# Side-chain swaps in a minibinder against a bacterial orphan protein

Target, a bacterial orphan protein or possibly one domain of it: MVSKPNQIQTTSQYGLGDPDARFCVYVANRPPMLEYQALAQIQPLCRGEIALINQACGNGWRKVFNVYAKLLFALPQTPLFTFHQHAASWQDYRDSRLLQNGSDTALLFSAPQLEPVTDRIHIIAGRTFAKALLEQGLAAQLQWLTAEFAIDKRQRLLVCPYFDYRQLNNEKIDYLVSLIRQLETF

Starting binder, an 88-residue minibinder: MIRLSPEEFARYRREVAELTDLARDSLARGPQTLSIPEVIERAREKLRAYRERYPDAPFAQFLLKAYADDYGGTPLGEAIERLREELR

This is the structural model for those sequences.
């Protein structure tokens, strides 16, 4: 009898942020830096690392982080969502907490892992990306509320426009906040 | 693709962390309680000290640009842009 070597297969998620994040945003592309192109895990950012990515990768990535910070800063403080408890502004929150260890936030480059017993919230940023994920087998039943927003309450999953000021302006951020609150439980 | 050696990346992360602390204090938190001239003077002082410590670091110009854009269309944004040009 020939024994096979044991293979430890993990369902890997990779991206930026808190490995234990309950608030997960999914984007189709990752920063074009060697440090991020080979990620096989969720890597917490250090203080200042967002600014480094912005300088190296340009305005498109700056907008992603700014919109993410604005979204979280716009959420009402609840026992479950204390993202901006110590921040004076969304810029303060972005620079002091967002995507760092313990922040409860992640920006993921892998597909969502939808688990029925988690309190995690999943937000796919981009209609085209969401449809591609469905074609690749994402187990979700999206109800399209508009051309750009969809929800699957059972899976605690939302689709929204990409994180860009033109696509996810302040009015649409307020709408997205309202959808996130529909997913919130006691 | 952006090409930084592992050594450059580690150094830049440290340098930019210090700059982020300075910017958070002066540009992200300062406008809540300080006048625009006070925000700019506080930022100028700290940025000049930062640049003495890290004369080859590229981040001060980029950070000032980013904050000026964040506050774009406001007197604060215009004042930050003037500071960026002053420190060029």

The site ran from target Pro32–Tyr36, across Cys46–Asn66, to Ala88–Ser96. The binder covered it with its N-terminal loop, helix 1, the following loop and helix 3. All structures were computed, and each gain, loss or tie in binding was a calculated verdict rather than a measurement. Each round started from the best design so far and was compared with it. Residues belong to the binder unless marked as the target's.

## Helix 1 and the loop before helix 3

Round 1 put leucine in place of Ala17 and glutamate in place of Asp21, both in helix 1. The calculation strongly disfavored the pair. Both original residues had rested against target Arg47, with Asp21 forming a salt bridge to it, but the variant could not be placed reliably on the target. Two longer side chains may have crowded that arginine, although their effects could not be separated.

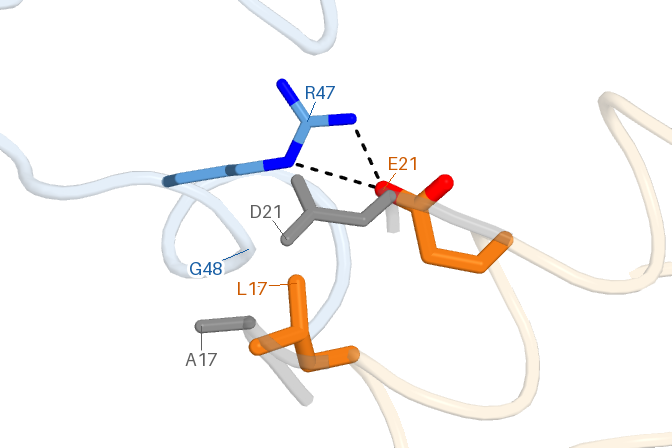
Leucine in place of Ala17 and glutamate in place of Asp21 near target Arg47 and Gly48, with old side chains gray, new ones orange and target residues blue. In every panel, a dashed line is a polar contact in that particular model; the text counts only contacts that most of the models share.

In round 2, alanine in place of Pro58 was predicted to be highly deleterious. This loop proline only grazed target Gln55, yet without it no trustworthy binding arrangement emerged. So faint a contact did not explain the result. Proline restricts the backbone, and here it may have helped to position helix 3. The starting design was retained.

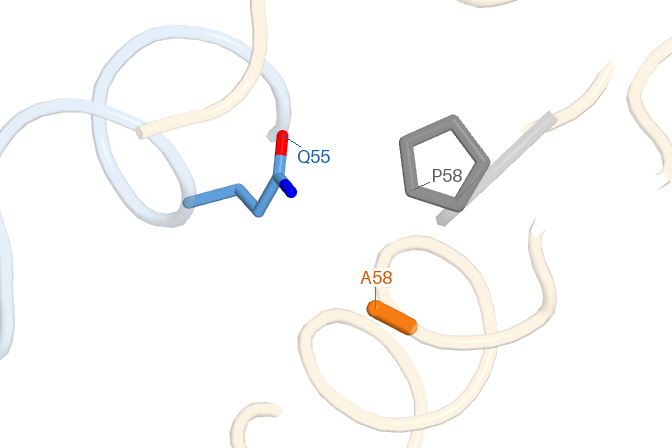
Alanine in place of Pro58 near target Gln55, with the variant laid onto the earlier design's pose.

Round 3 introduced alanine in place of Val16 in helix 1, a swap strongly favored by the calculation. Valine had lain against target Gly48, whereas alanine met target Leu52. Elsewhere, Ile2 gained contact with target Cys57, and Pro58 settled against target Gln55. Because glycine has no side chain, a neighboring helix can approach it closely, and the smaller, helix-friendly alanine probably allowed a better fit. This variant became the best design so far.

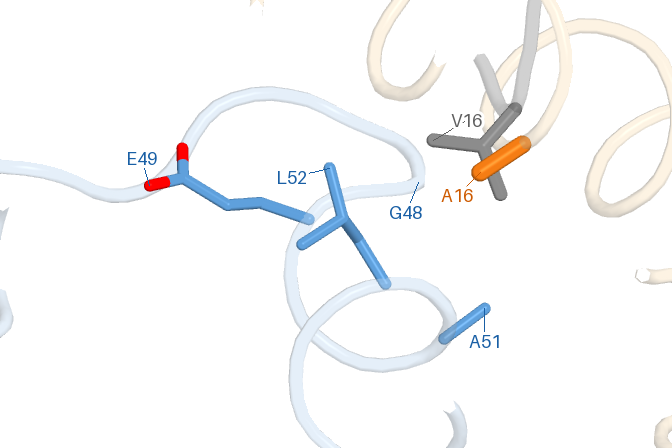
Alanine in place of Val16 beside target Gly48, Glu49, Ala51 and Leu52.

## The binder's loops and the end of helix 1

Tyrosine in place of Arg29, in the loop after helix 1, was strongly disfavored by the calculation in round 4. Like arginine, tyrosine lay against target Ala88 and Asp92, but it offered Asp92 a hydrogen bond where there had been a salt bridge. Ala16 also lost contact with target Leu52. A neutral hydroxyl appeared to be a poor substitute for a positive charge beside this carboxylate, and Arg29 stayed.

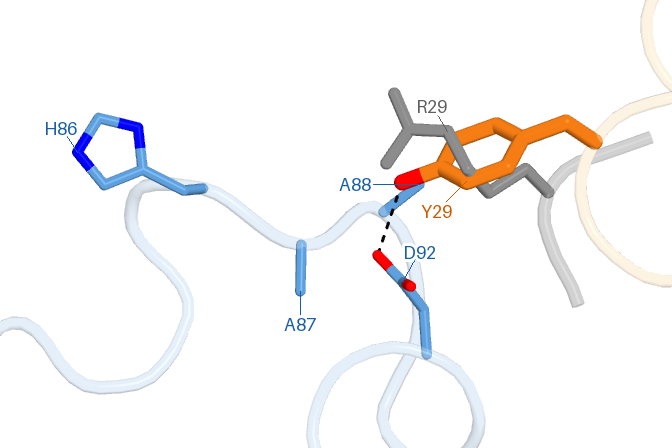
Tyrosine in place of Arg29 near target His86, Ala87, Ala88 and Asp92.

Round 5 combined aspartate in place of Arg3, in the N-terminal loop, with phenylalanine in place of Leu27, in helix 1. Together they were predicted to be beneficial. Asp3 made fuller contact with target Leu34 than arginine had, while neither residue at position 27 touched the target consistently. Arg24 gained contact with target Asp95, but several interactions disappeared, including the backbone hydrogen bond from Ala28 to target Ser89. These mixed changes gave no clear explanation, and neither swap could be credited alone. Both were carried forward.

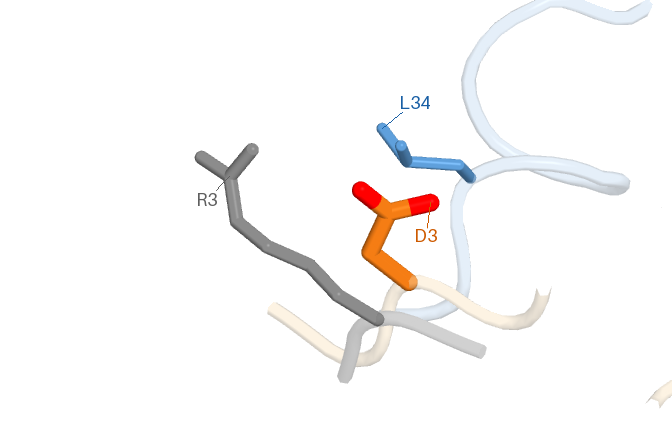
Aspartate in place of Arg3 beside target Leu34.

Round 6 placed tyrosine in the loop before helix 3, in place of Pro58, and the calculation disfavored it. The aromatic ring lay against target Gln55, which proline had only brushed. The added contact apparently did not make up for losing proline's backbone constraint, so the swap was dropped.

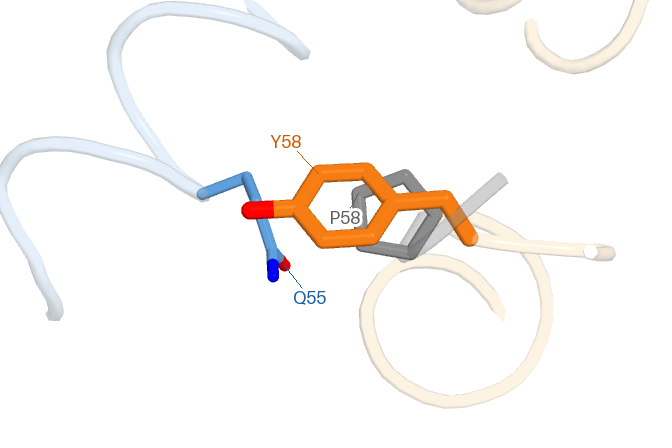
Tyrosine in place of Pro58 beside target Gln55.

## The face of helix 3

Round 7 made two swaps in helix 3, tyrosine in place of Phe62 and methionine in place of Ala66. The combination was predicted to be deleterious. Tyrosine kept the ring's contacts with target Asn54 and Gln55, and methionine reached target Arg62 and Arg94, where alanine had scarcely touched the former. Both arginines were salt-bridge partners of Asp70, so a bulky nonpolar neighbor may have been unwelcome. The added hydroxyl could also have carried a cost. Neither swap was kept.

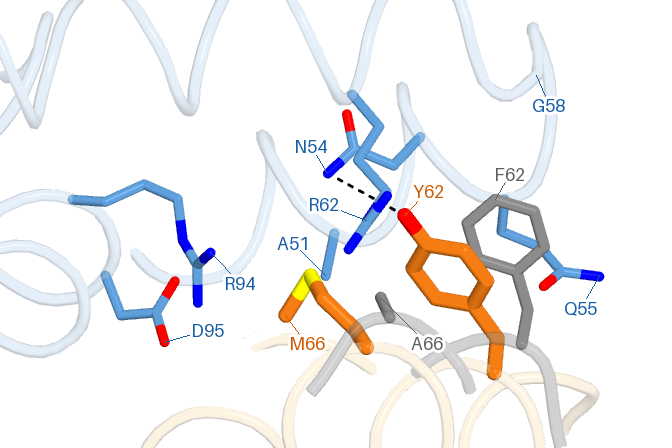
Tyrosine in place of Phe62 and methionine in place of Ala66 near target Asn54, Gln55, Arg62 and Arg94.

The calculation disfavored round 8, which paired glycine in place of Ala17 in helix 1 with lysine in place of Tyr67 in helix 3. Glycine weakened the contact with target Arg47. Tyrosine had hydrogen-bonded to target Arg94 and Asp95, whereas lysine formed a salt bridge with Asp95 but brought its positive charge close to Arg94. That repulsion, or glycine's tendency to loosen a helix, may have outweighed the new bridge. The pair was discarded.

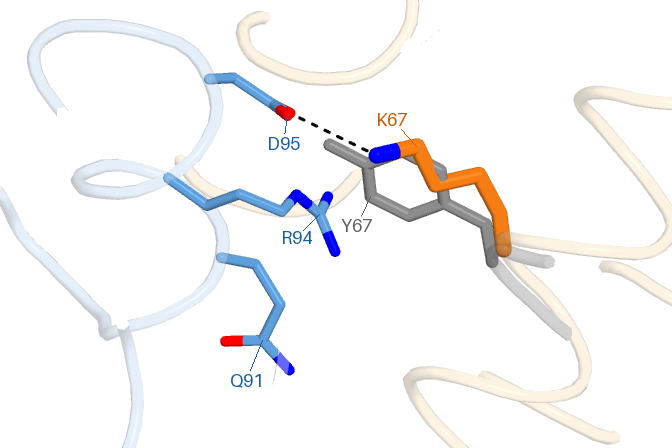
Lysine in place of Tyr67 near target Gln91, Arg94 and Asp95.

In round 9, phenylalanine in place of Tyr71 was predicted to be neutral. Either ring lay against target Gln91 from this position in helix 3, suggesting that the hydroxyl contributed little. Arg24 lost contact with target Ser96 without an evident penalty. The best design so far kept its tyrosine.

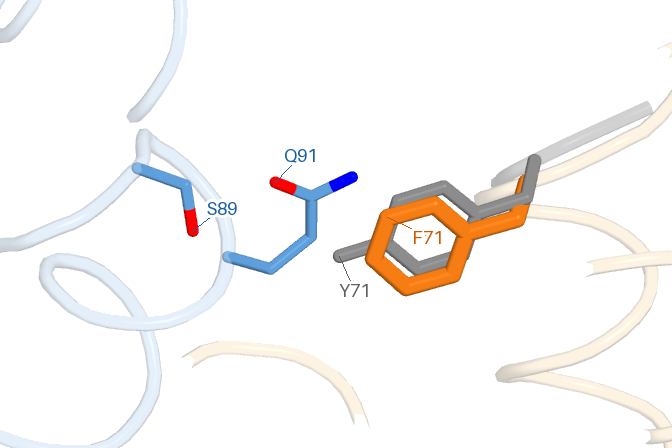
Phenylalanine in place of Tyr71 near target Ser89 and Gln91.

## The N-terminus, helix 1 and position 58

Arginine in place of Ile2, in the N-terminal loop, was predicted to be highly beneficial in round 10. Isoleucine had touched target Met33 and Ala56 and formed backbone hydrogen bonds with target Pro32 and Leu34. Arginine kept the bond to Leu34, lay against Pro32 and Ala56, and added a hydrogen bond to the backbone of Ala56. Met1 shifted toward target Gln55 and Ala56, and Arg13 regained its salt bridge with target Glu49. A long side chain with a hydrogen-bond donor at its tip probably tied the terminus to both target segments. This variant became the best design so far.

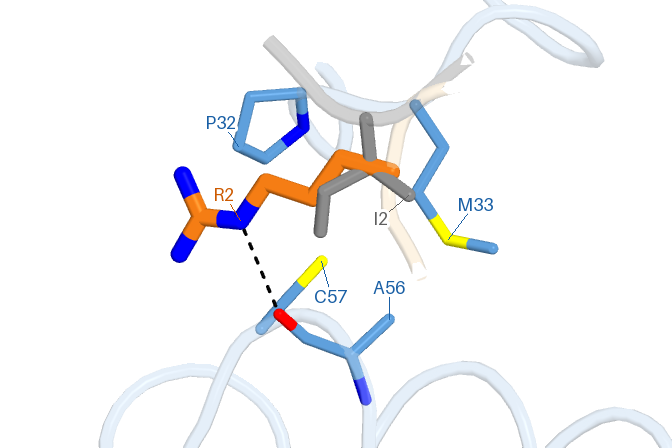
Arginine in place of Ile2 among target Pro32, Met33, Ala56 and Cys57.

Round 11 tested aspartate in place of Phe9 and serine in place of Asp21, both in helix 1. The calculation strongly disfavored them, and no dependable model of the complex was obtained. Phe9 had nestled among target Met33, Glu35, Tyr36, Glu49 and Leu52. Aspartate would remove that broad nonpolar contact and bring a negative charge near the glutamates, while serine could not preserve the salt bridge to target Arg47. Either change could have been responsible, and both were rejected.

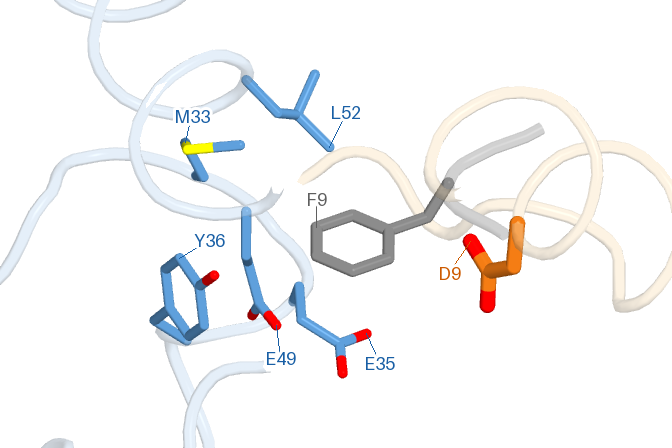
Aspartate in place of Phe9 near target Met33, Glu35, Tyr36, Glu49 and Leu52, with the variant laid onto the earlier design's pose.

In round 12, leucine in place of Ala17, now on its own, was predicted to be highly deleterious. Leucine still touched target Arg47, and Thr20 and Arg24 gained contacts. However, Arg2 lost its backbone bond to target Leu34 and its contact with target Ala56, and Phe9 parted from target Tyr36. The extra bulk probably displaced helix 1, with effects that reached the N-terminus. It might also have accounted for much of the loss in round 1. Ala17 was retained.

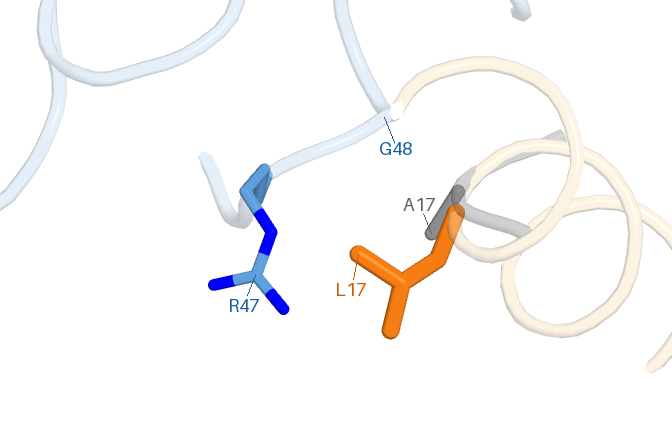
Leucine in place of Ala17 beside target Arg47 and Gly48.

Round 13 tried valine in place of Pro58, which was strongly disfavored by the calculation and not kept. Both residues only skimmed target Gln55. Elsewhere, Tyr12 lost contact with target Leu52, and Phe62 with target Asn59 and Arg62. Small, aromatic and branched replacements had now all fared worse than proline, consistent with a role in shaping the loop.

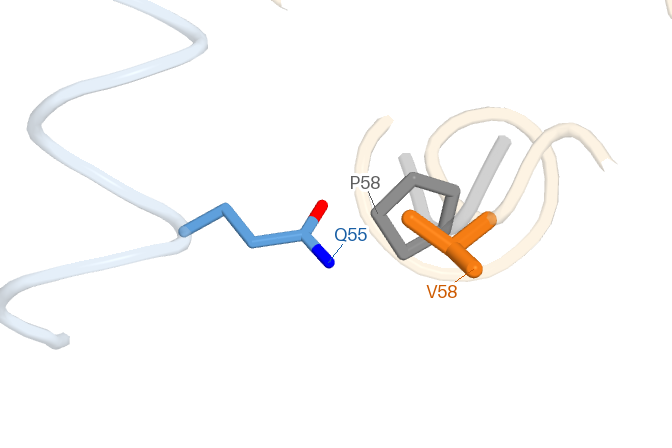
Valine in place of Pro58 near target Gln55.

For round 14, helix 1 received tyrosine in place of Arg13 and tyrosine in place of Thr20. The predicted effect was highly deleterious. Tyr13 kept contact with target Cys46 and Glu49 and added Leu52, but gave up the salt bridge to Glu49. Tyr20 touched target Gly48 as well as Asp95. Meanwhile, Met1 and Arg2 lost contacts, including the backbone bond to target Leu34. The missing charge and the bulk of two rings were both plausible causes, and the pair was set aside.

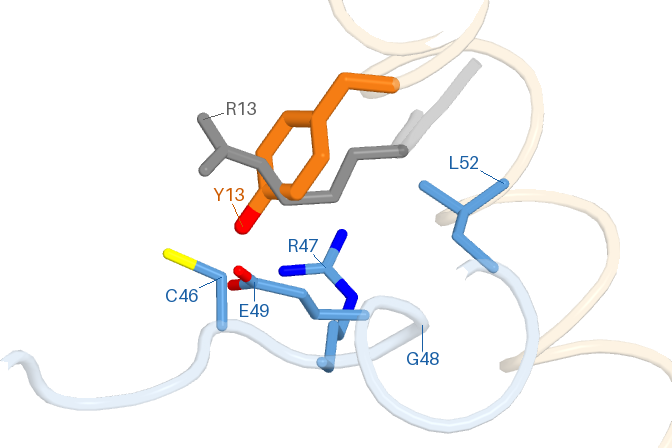
Tyrosine in place of Arg13 near target Cys46, Gly48, Glu49 and Leu52.

## Polar contacts at either end of the site

Round 15 brought threonine in place of Arg2 at the N-terminus and glutamate in place of Asp69 in helix 3. The calculation disfavored the combination. Threonine touched target Pro32 and Met33 and kept the backbone bond to Leu34, but lost both the contact and the hydrogen bond with target Ala56. Glutamate formed a salt bridge with target Arg62, which Asp69 hardly reached in the best design so far. That bridge may have been too little to offset the shorter residue at position 2. Neither swap was adopted.

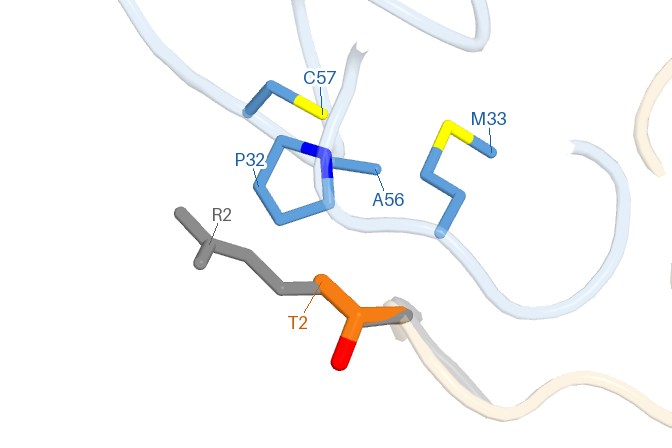
Threonine in place of Arg2 near target Pro32, Met33, Ala56 and Cys57.

In round 16, alanine in place of Arg29 in the loop and leucine in place of Ala66 in helix 3 were together predicted to be highly deleterious. Ala29 made no lasting target contact, so its salt bridge to target Asp92 vanished, and Arg24 lost contacts with target Asp92 and Ser96. Leucine pressed against target Arg62 and Arg94, as methionine had. The lost charge echoed round 4 and the added bulk echoed round 7, but their shares remained unresolved. Both original residues stayed.

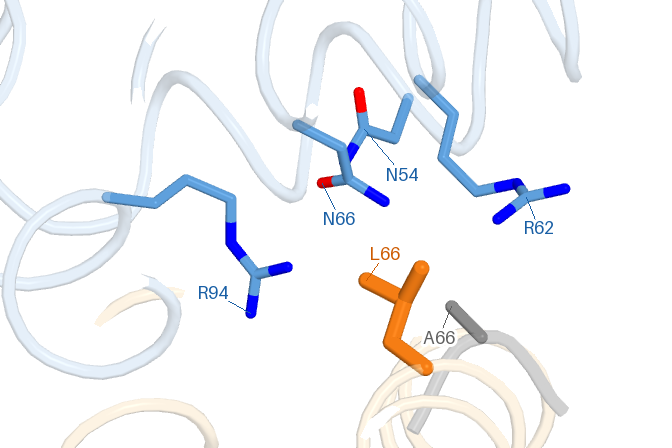
Leucine in place of Ala66 near target Asn54, Arg62, Asn66 and Arg94.

The calculation strongly disfavored round 17, with lysine in place of Arg24 in helix 1 and asparagine in place of Asp70 in helix 3. The variant's position on the target was too uncertain to interpret. Arg24 had formed a salt bridge with target Asp92 and touched Asp95 and Ser96. Asp70 had bridged target Arg62 and Arg94 and hydrogen-bonded to target Asn66. Lysine keeps the charge but lacks arginine's broad hydrogen-bonding group, while asparagine keeps the shape but loses the charge. Either could have weakened this polar network, and the pair was dropped.

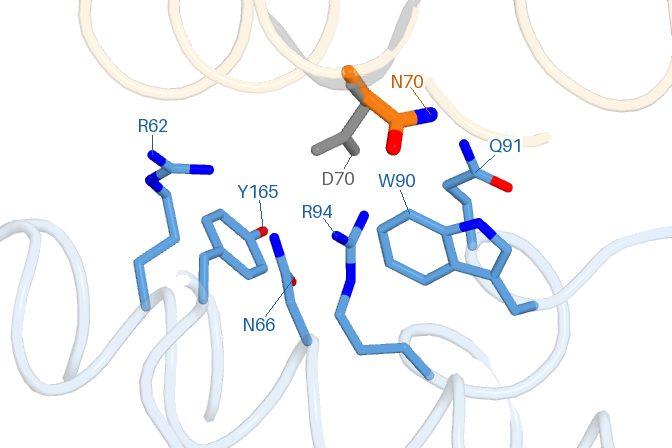
Asparagine in place of Asp70 near target Arg62, Asn66, Trp90 and Arg94, with the variant laid onto the earlier design's pose.

Round 18 put glycine in place of Ala28, at the end of helix 1, and was predicted to be deleterious. Alanine had rested against target Gln91 and Asp92, with a backbone hydrogen bond to target Ser89. Glycine held none of these steadily, probably because it lacked the methyl group and made the helix end more flexible. Asp69 gained a salt bridge with target Arg62, but the swap was not kept.

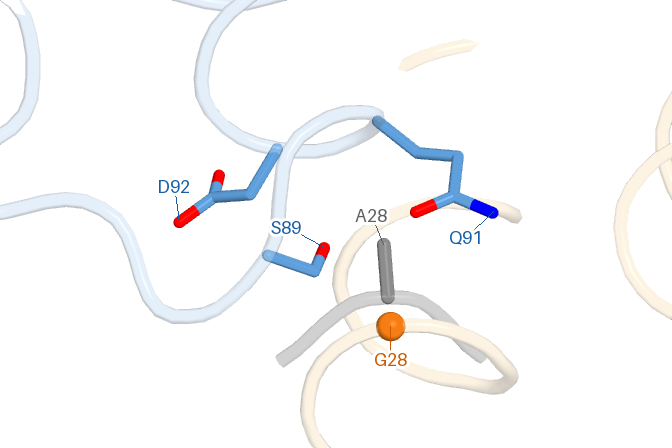
Glycine in place of Ala28 near target Ser89, Gln91 and Asp92.

## What the target wants from a binder

The best design overall came from round 10 and carried arginine in place of Ile2, aspartate in place of Arg3, alanine in place of Val16 and phenylalanine in place of Leu27. It was strongly favored over the starting design by the calculation, and its interface was modelled with confidence.

Final binder: MRDLSPEEFARYRREAAELTDLARDSFARGPQTLSIPEVIERAREKLRAYRERYPDAPFAQFLLKAYADDYGGTPLGEAIERLREELR

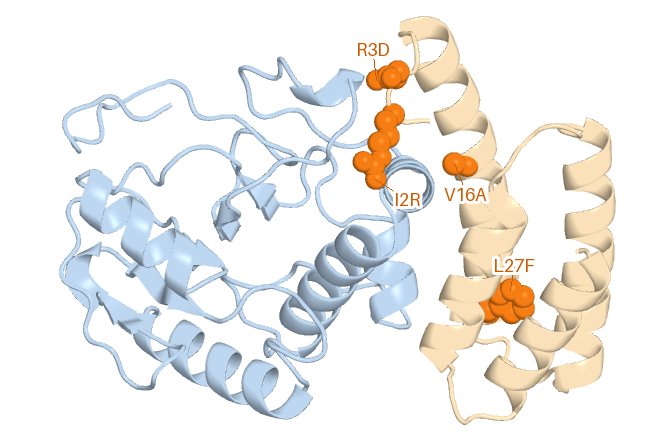
The whole final complex, with the target pale blue, the binder pale orange and side chains that differ from the start shown as orange spheres.

The predictions favored a close-fitting helix 1, with alanine at positions 16 and 17 opposite target Gly48 and Arg47, and at position 28 beside target Gln91 and Asp92. They also favored arginine at position 2, reaching the backbone of target Ala56, and proline at position 58.

Complementary charges lined the modelled interface: Arg13 for target Glu49, Asp21 for target Arg47, Arg24 and Arg29 for target Asp92, and Asp70 for target Arg62 and Arg94. Aromatic residues supplied broad contacts, with Phe9, Tyr12 and Phe59 around target Leu52 and Phe62 along the same target helix. Of these charged and aromatic residues, only Arg29 was swapped alone, so the case for the others was less direct. Position 71 accepted either tyrosine or phenylalanine against target Gln91.

The predictions argued against bulk at positions 16 and 17, glycine at 28, replacing Pro58 and giving up established salt bridges. Paired swaps also cautioned against large nonpolar residues at position 66 and a positive charge at 67, beside target Arg94. Extra contact alone was a poor guide, since larger side chains often touched more of the target in designs predicted to bind less well.